Biochemist: The target is a helix-turn-helix protein from Bradyrhizobium: MRPRKPAYTLRLLARNVRERRLRKSWTQYDLADETGLRQALVSQVEAEKANPTLRSLHRIASALGVQVAELLLPQGTVLARGTKPAARGGGKKSTKKAGSPAKSRPR

The starting nanobody, numbered sequentially along its chain, is: QVQLVESGGGLVQPGGSLRLSCAASGFTISDRVMSWVRQAPGEGFEWVSSITENGNVYDGDSAKGRFTTSRDDAKNTLYLQMSNLQPEDTGVYYCATQGPGSGGGRRASWGQGTQVTVSS

Structural biologist: All the structures and binding outcomes here are computed, not measured.

Biochemist: What happens to binding with Q98G, G104K and A108S in CDR3? Q98 hydrogen-bonds to the target's K24 backbone and rests against S25 and W26, G104 has no lasting contact, and A108 grazes target A102.

Structural biologist: Predicted binding improves, making this the working design. The binder shifts, and G98 forms a backbone-to-backbone hydrogen bond with target S25. K104 stays free, and S108 brushes target K24. Glycine may let the backbones approach, though no change is isolated.

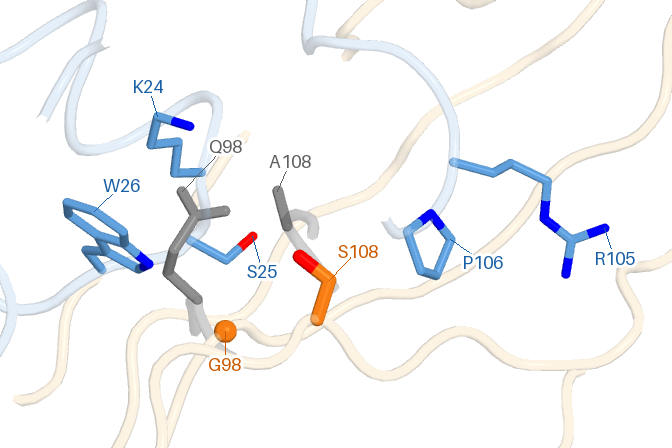
Q98G and A108S near target K24, S25 and W26, with old side chains gray, new ones orange and target residues blue. Each close-up shows one of several predicted models, with close polar atoms joined by dashes; a bond that most other predictions lack is treated as absent in the text.

Biochemist: Would R32K, S50W and Y58W make binding worse or better? In CDR1, R32 grazes target T27. In CDR2, S50 hydrogen-bonds to the target's L22 backbone, and Y58 lies against target R18 and L22.

Structural biologist: Far worse, by prediction. The binder docks differently, with W50 and W58 bonding to the backbones of target D33 and E34, and K32 disengaged. The tryptophans probably overcrowd the original site.

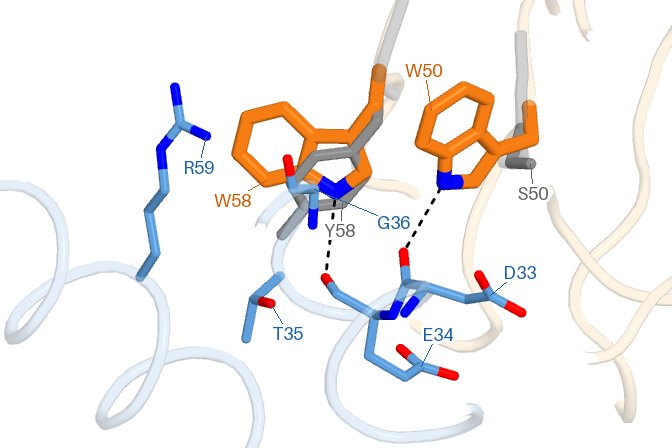
S50W and Y58W near target D33 and E34, with the old binder overlaid on the new pose.

Biochemist: Is the E53W, Y58A, R106S variant worse than the working design? E53 meets target T27, Y58 covers target R18 and L22, and CDR3's R106 touches target W26 and salt-bridges to D33 and E34.

Structural biologist: Yes, it is predicted to be far worse, with no reliable placement. Losing both aromatic packing and charge pairing could explain that.

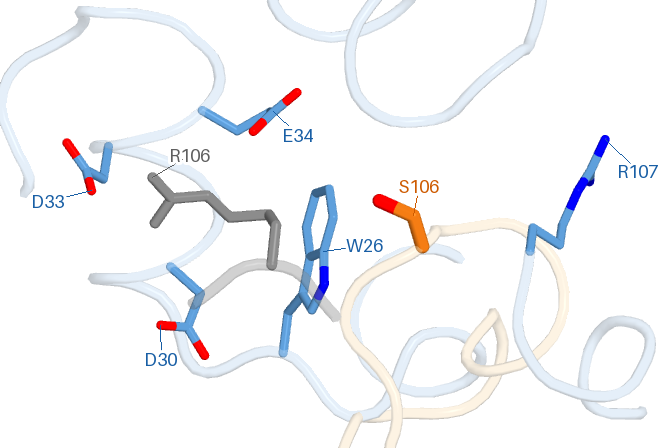
R106S overlaid on the earlier pose, near target W26, D33 and E34.

Biochemist: Do S35Y, S50A and G98R push affinity up or down? S35 and G98 hydrogen-bond to target S25, and S50 to target L22.

Structural biologist: Sharply down in the prediction, which finds no convincing arrangement. Large side chains may not fit beside target S25, and alanine lacks serine's bonding hydroxyl.

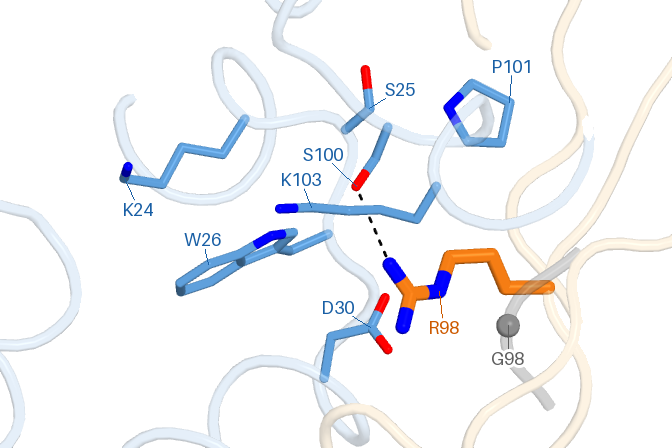
G98R near target K24, S25 and W26.

Biochemist: Should the E53Q, Y58W, R106Y variant bind worse? Again, the old residues meet target T27, the R18 and L22 patch, and W26, D33 and E34, respectively.

Structural biologist: Yes, weaker binding is expected. Q53 and W58 keep their partners, but Y106 only skims target K24 and W26. The lost salt bridges are the likeliest cause.

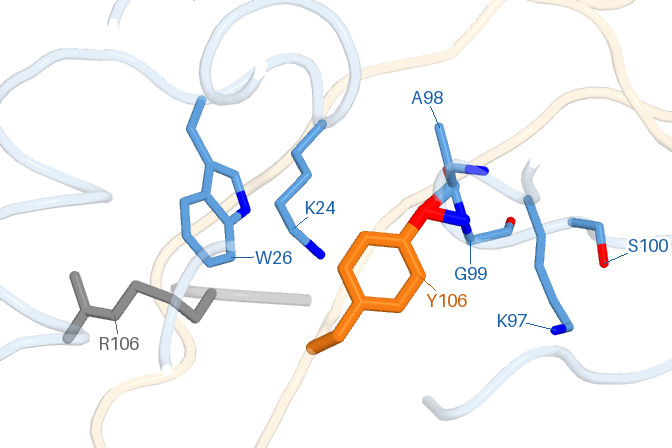
R106Y near target K24 and W26, with the old binder overlaid on the new pose.

Biochemist: How does A96H look? This CDR3 alanine hardly reaches target S25.

Structural biologist: Promising: modelled binding improves, and H96 joins the working design. It hydrogen-bonds to target S25, so its longer, polar side chain apparently spans a gap that alanine cannot.

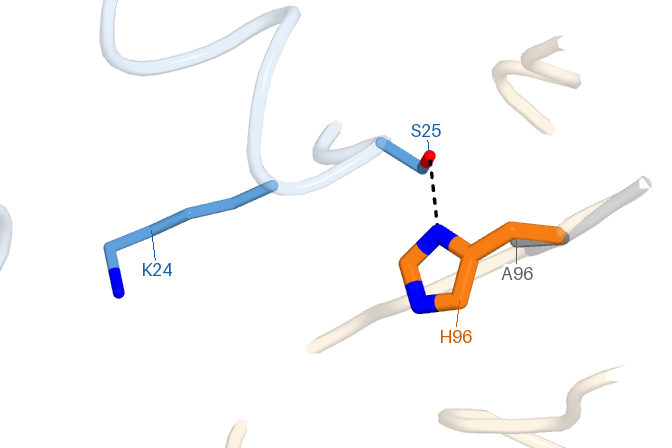
A96H near target K24 and S25, with the old binder overlaid on the new pose.

Biochemist: What happens with V33I, S35T and Y58F? In CDR1, V33 nestles against target L22, S25, W26 and T27, and S35 bonds to target S25. Y58 covers target R18 and L22.

Structural biologist: Predicted binding weakens. F58 keeps its partners, and T35 and H96 gain contacts. However, I33 loses target W26, E53 leaves target T27, and G98 loses its bond to target S25. Even slight extra bulk may displace a snug interface.

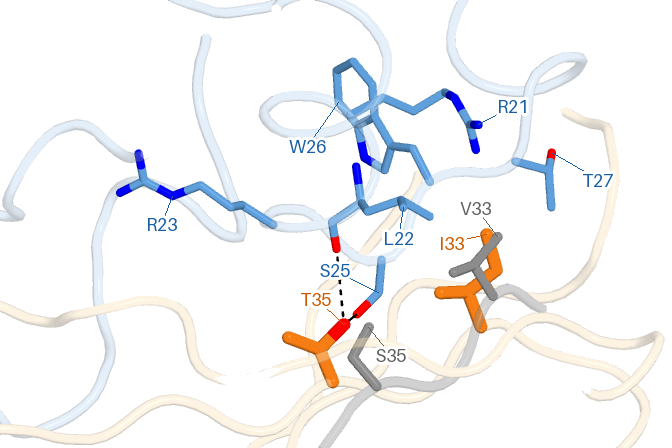
V33I and S35T near target L22, S25, W26 and T27.

Biochemist: Would R32S, T97N and G101Q be worse or better? The old residues only brush target T27, S25 and E34, respectively.

Structural biologist: Far worse in the prediction, with no dependable docking. Such faint contacts don't explain so large a loss.

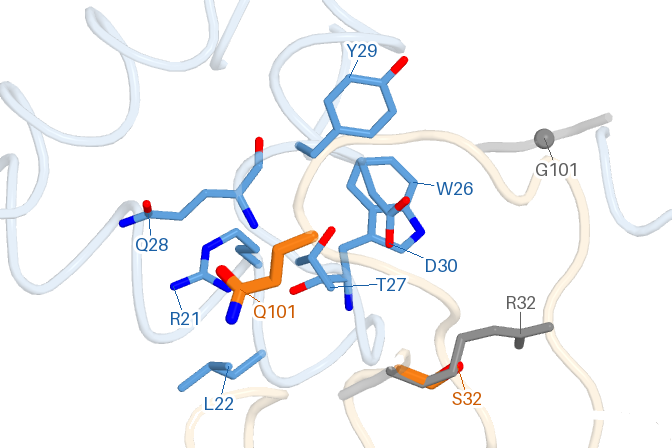
G101Q and R32S overlaid on the earlier pose, near target W26, T27 and D30.

Biochemist: Is G99P worse than the working design? The backbone of G99, in CDR3, hydrogen-bonds to target W26.

Structural biologist: Yes, computed binding is worse. P99 merely grazes target W26 and D30, although framework F45 gains contact with target S104. Proline restricts the backbone and lacks an amide hydrogen, either of which could cost the bond.

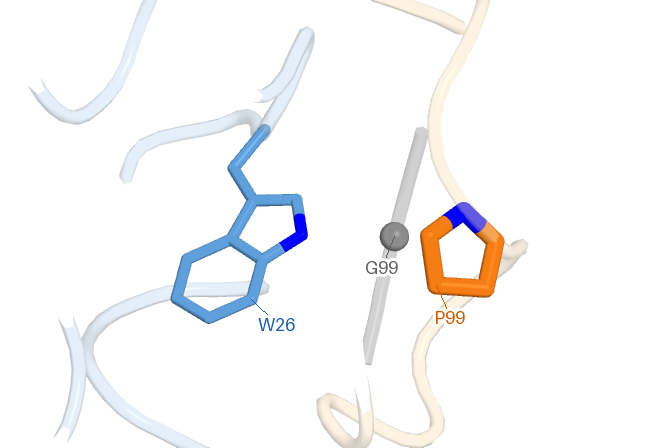
G99P near target W26, with the old binder overlaid on the new pose.

Biochemist: Does S50Y move affinity up or down? S50 sits against target L22 and bonds to its backbone.

Structural biologist: Far down, by prediction. Y50 contacts target L22 and R23, but the hydrogen bond disappears. This lone change suggests that the position needs a small polar side chain.

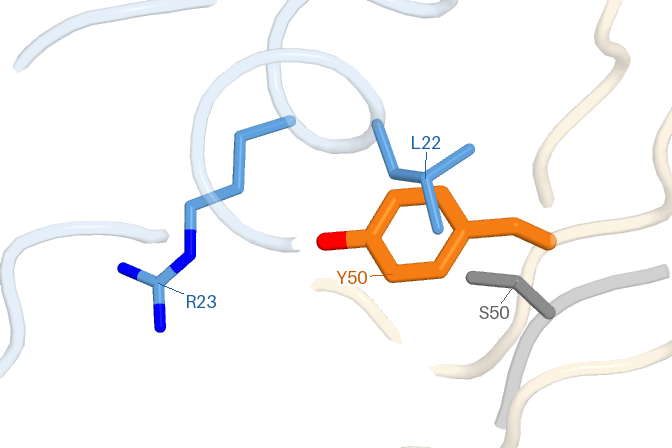
S50Y near target L22 and R23.

Biochemist: Should R32H bind worse? R32 lightly touches target T27.

Structural biologist: No, it is expected to bind about the same, and the working design stands. H32 touches just as lightly, so the position seems peripheral.

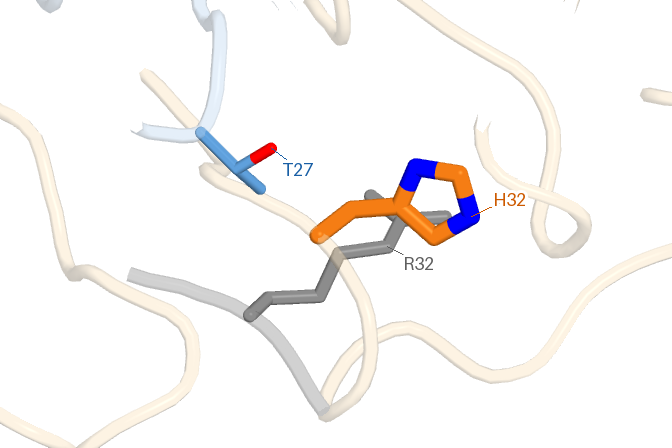
R32H near target T27.

Biochemist: How do H96A, G98R and G103S look? H96 and G98 both bond to target S25, while G103 has no regular partner.

Structural biologist: Poor; predicted binding deteriorates. R98 salt-bridges to target D30 and E34, and that glutamate also brushes binder S103 and bonds to binder G105. Yet both bonds to target S25 vanish, which seems to outweigh the gains.

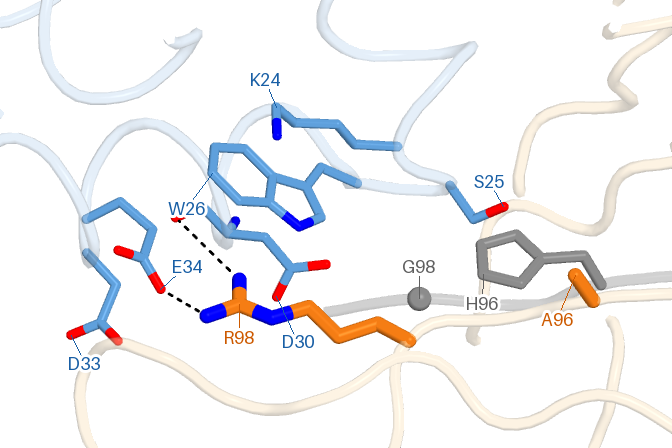
G98R and H96A near target S25, D30 and E34.

Biochemist: What happens with R32Y, G99F and G105K? R32 skims target T27, G99 bonds to target W26, and G105 makes no stable contact.

Structural biologist: Modelled binding gets weaker. Y32 still skims target T27, K105 grazes target R107, and binder R106 gains contacts, but F99 disengages. Together with the proline variant, this suggests that position 99 prefers glycine.

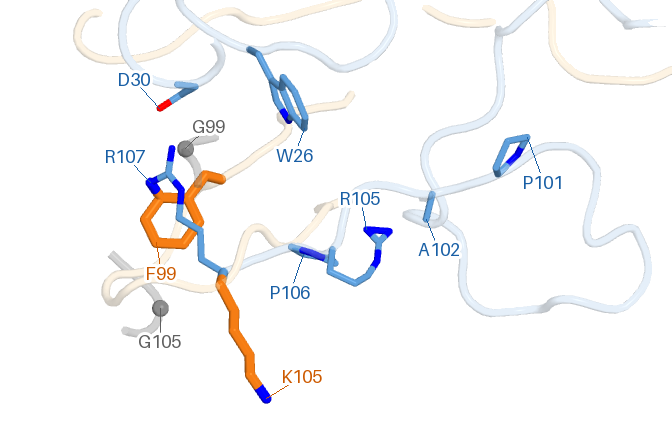
G99F and G105K near target W26, D30 and R107.

Biochemist: Would D31L, G103D and R107L make the binder worse or better? D31 in CDR1 brushes target T27, and the other two have no lasting contacts.

Structural biologist: Neither, by prediction, so they are not kept. The contacts at these positions stay faint or absent, which probably explains the tolerance.

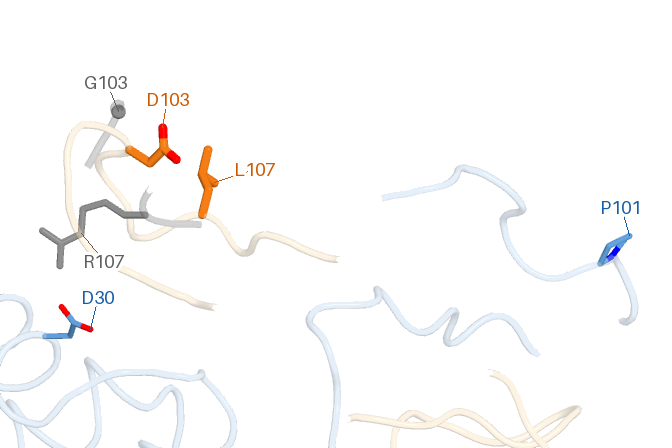
G103D and R107L with target D30 and P101.

Biochemist: Is the D31R, R32H, G101R variant worse? D31 and R32 graze target T27, and G101 in CDR3 grazes target E34.

Structural biologist: No, it is predicted to bind better and becomes the working design. R31 and H32 remain marginal, while R101 salt-bridges to target D33. H96 gains contact with target K24, and G98 and R106 with target W26. Positive charge facing the acidic helix plausibly helps, though G101R is not isolated.

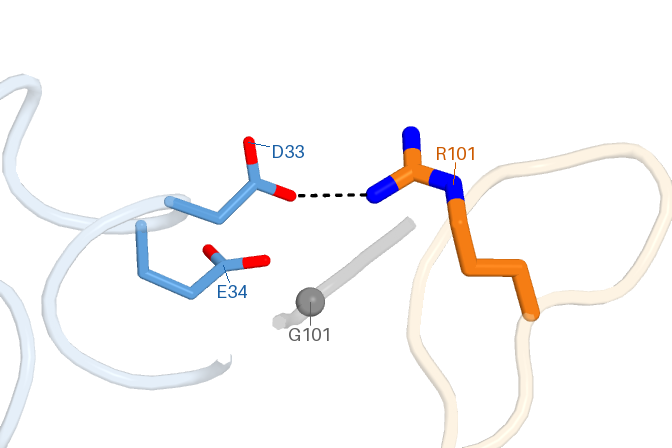
G101R near target D33 and E34, with the old binder overlaid on the new pose.

Biochemist: Does H96N send affinity up or down? H96 now leans on target K24 and bonds to S25.

Structural biologist: Down, in the prediction. N96 keeps the bond but loses the packing, and G98 loses its bond to target W26. Histidine's ring appears to matter beyond hydrogen bonding.

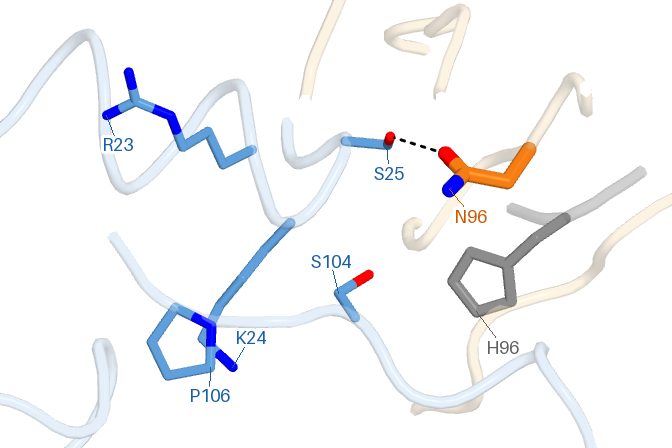
H96N near target K24 and S25.

Biochemist: Should S35P, Y58A and R106K bind worse? S35 bonds to target S25, Y58 covers target R18 and L22, and R106 lies on target W26 while salt-bridging to D30, D33 and E34.

Structural biologist: Yes, far worse is predicted, with no trustworthy placement. Lysine keeps the charge, but a hydroxyl, an aromatic ring and arginine's broad bonding group all go, and any could matter.

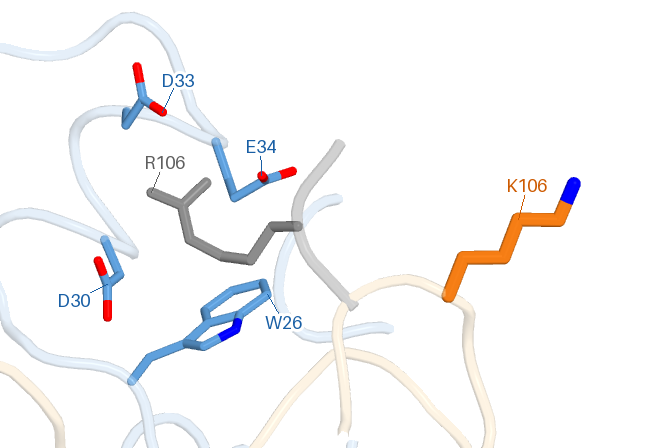
R106K overlaid on the earlier pose, near target W26, D30, D33 and E34.

Biochemist: Which design is best overall?

Structural biologist: The one carrying D31R, R32H, A96H, Q98G, G101R, G104K and A108S, which is predicted to bind far better than the start: QVQLVESGGGLVQPGGSLRLSCAASGFTISRHVMSWVRQAPGEGFEWVSSITENGNVYDGDSAKGRFTTSRDDAKNTLYLQMSNLQPEDTGVYYCHTGGPRSGKGRRSSWGQGTQVTVSS

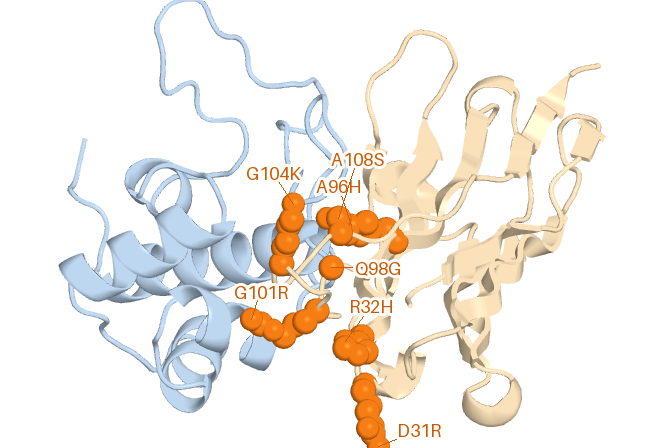
The final complex, with the target pale blue, the binder pale orange and side chains that differ from the start as orange spheres.

Biochemist: What does this target want from a binder?

Structural biologist: The predictions favor a close fit around target K24, S25 and W26, using the binder's histidine at 96, glycines at 98 and 99 for backbone bonding, and compact V33 and S35. Beside target L22, they favor small, polar S50 and aromatic Y58. Facing the target's acidic D30, D33 and E34, they favor arginines at 101 and 106. Several of these preferences are inferred from combined changes.

They disfavor bulk at binder positions 35, 50, 98 and 99, and losing the ring at 58 or 96 or the charge at 106. New salt bridges seem a poor trade for the hydrogen bonds to target S25.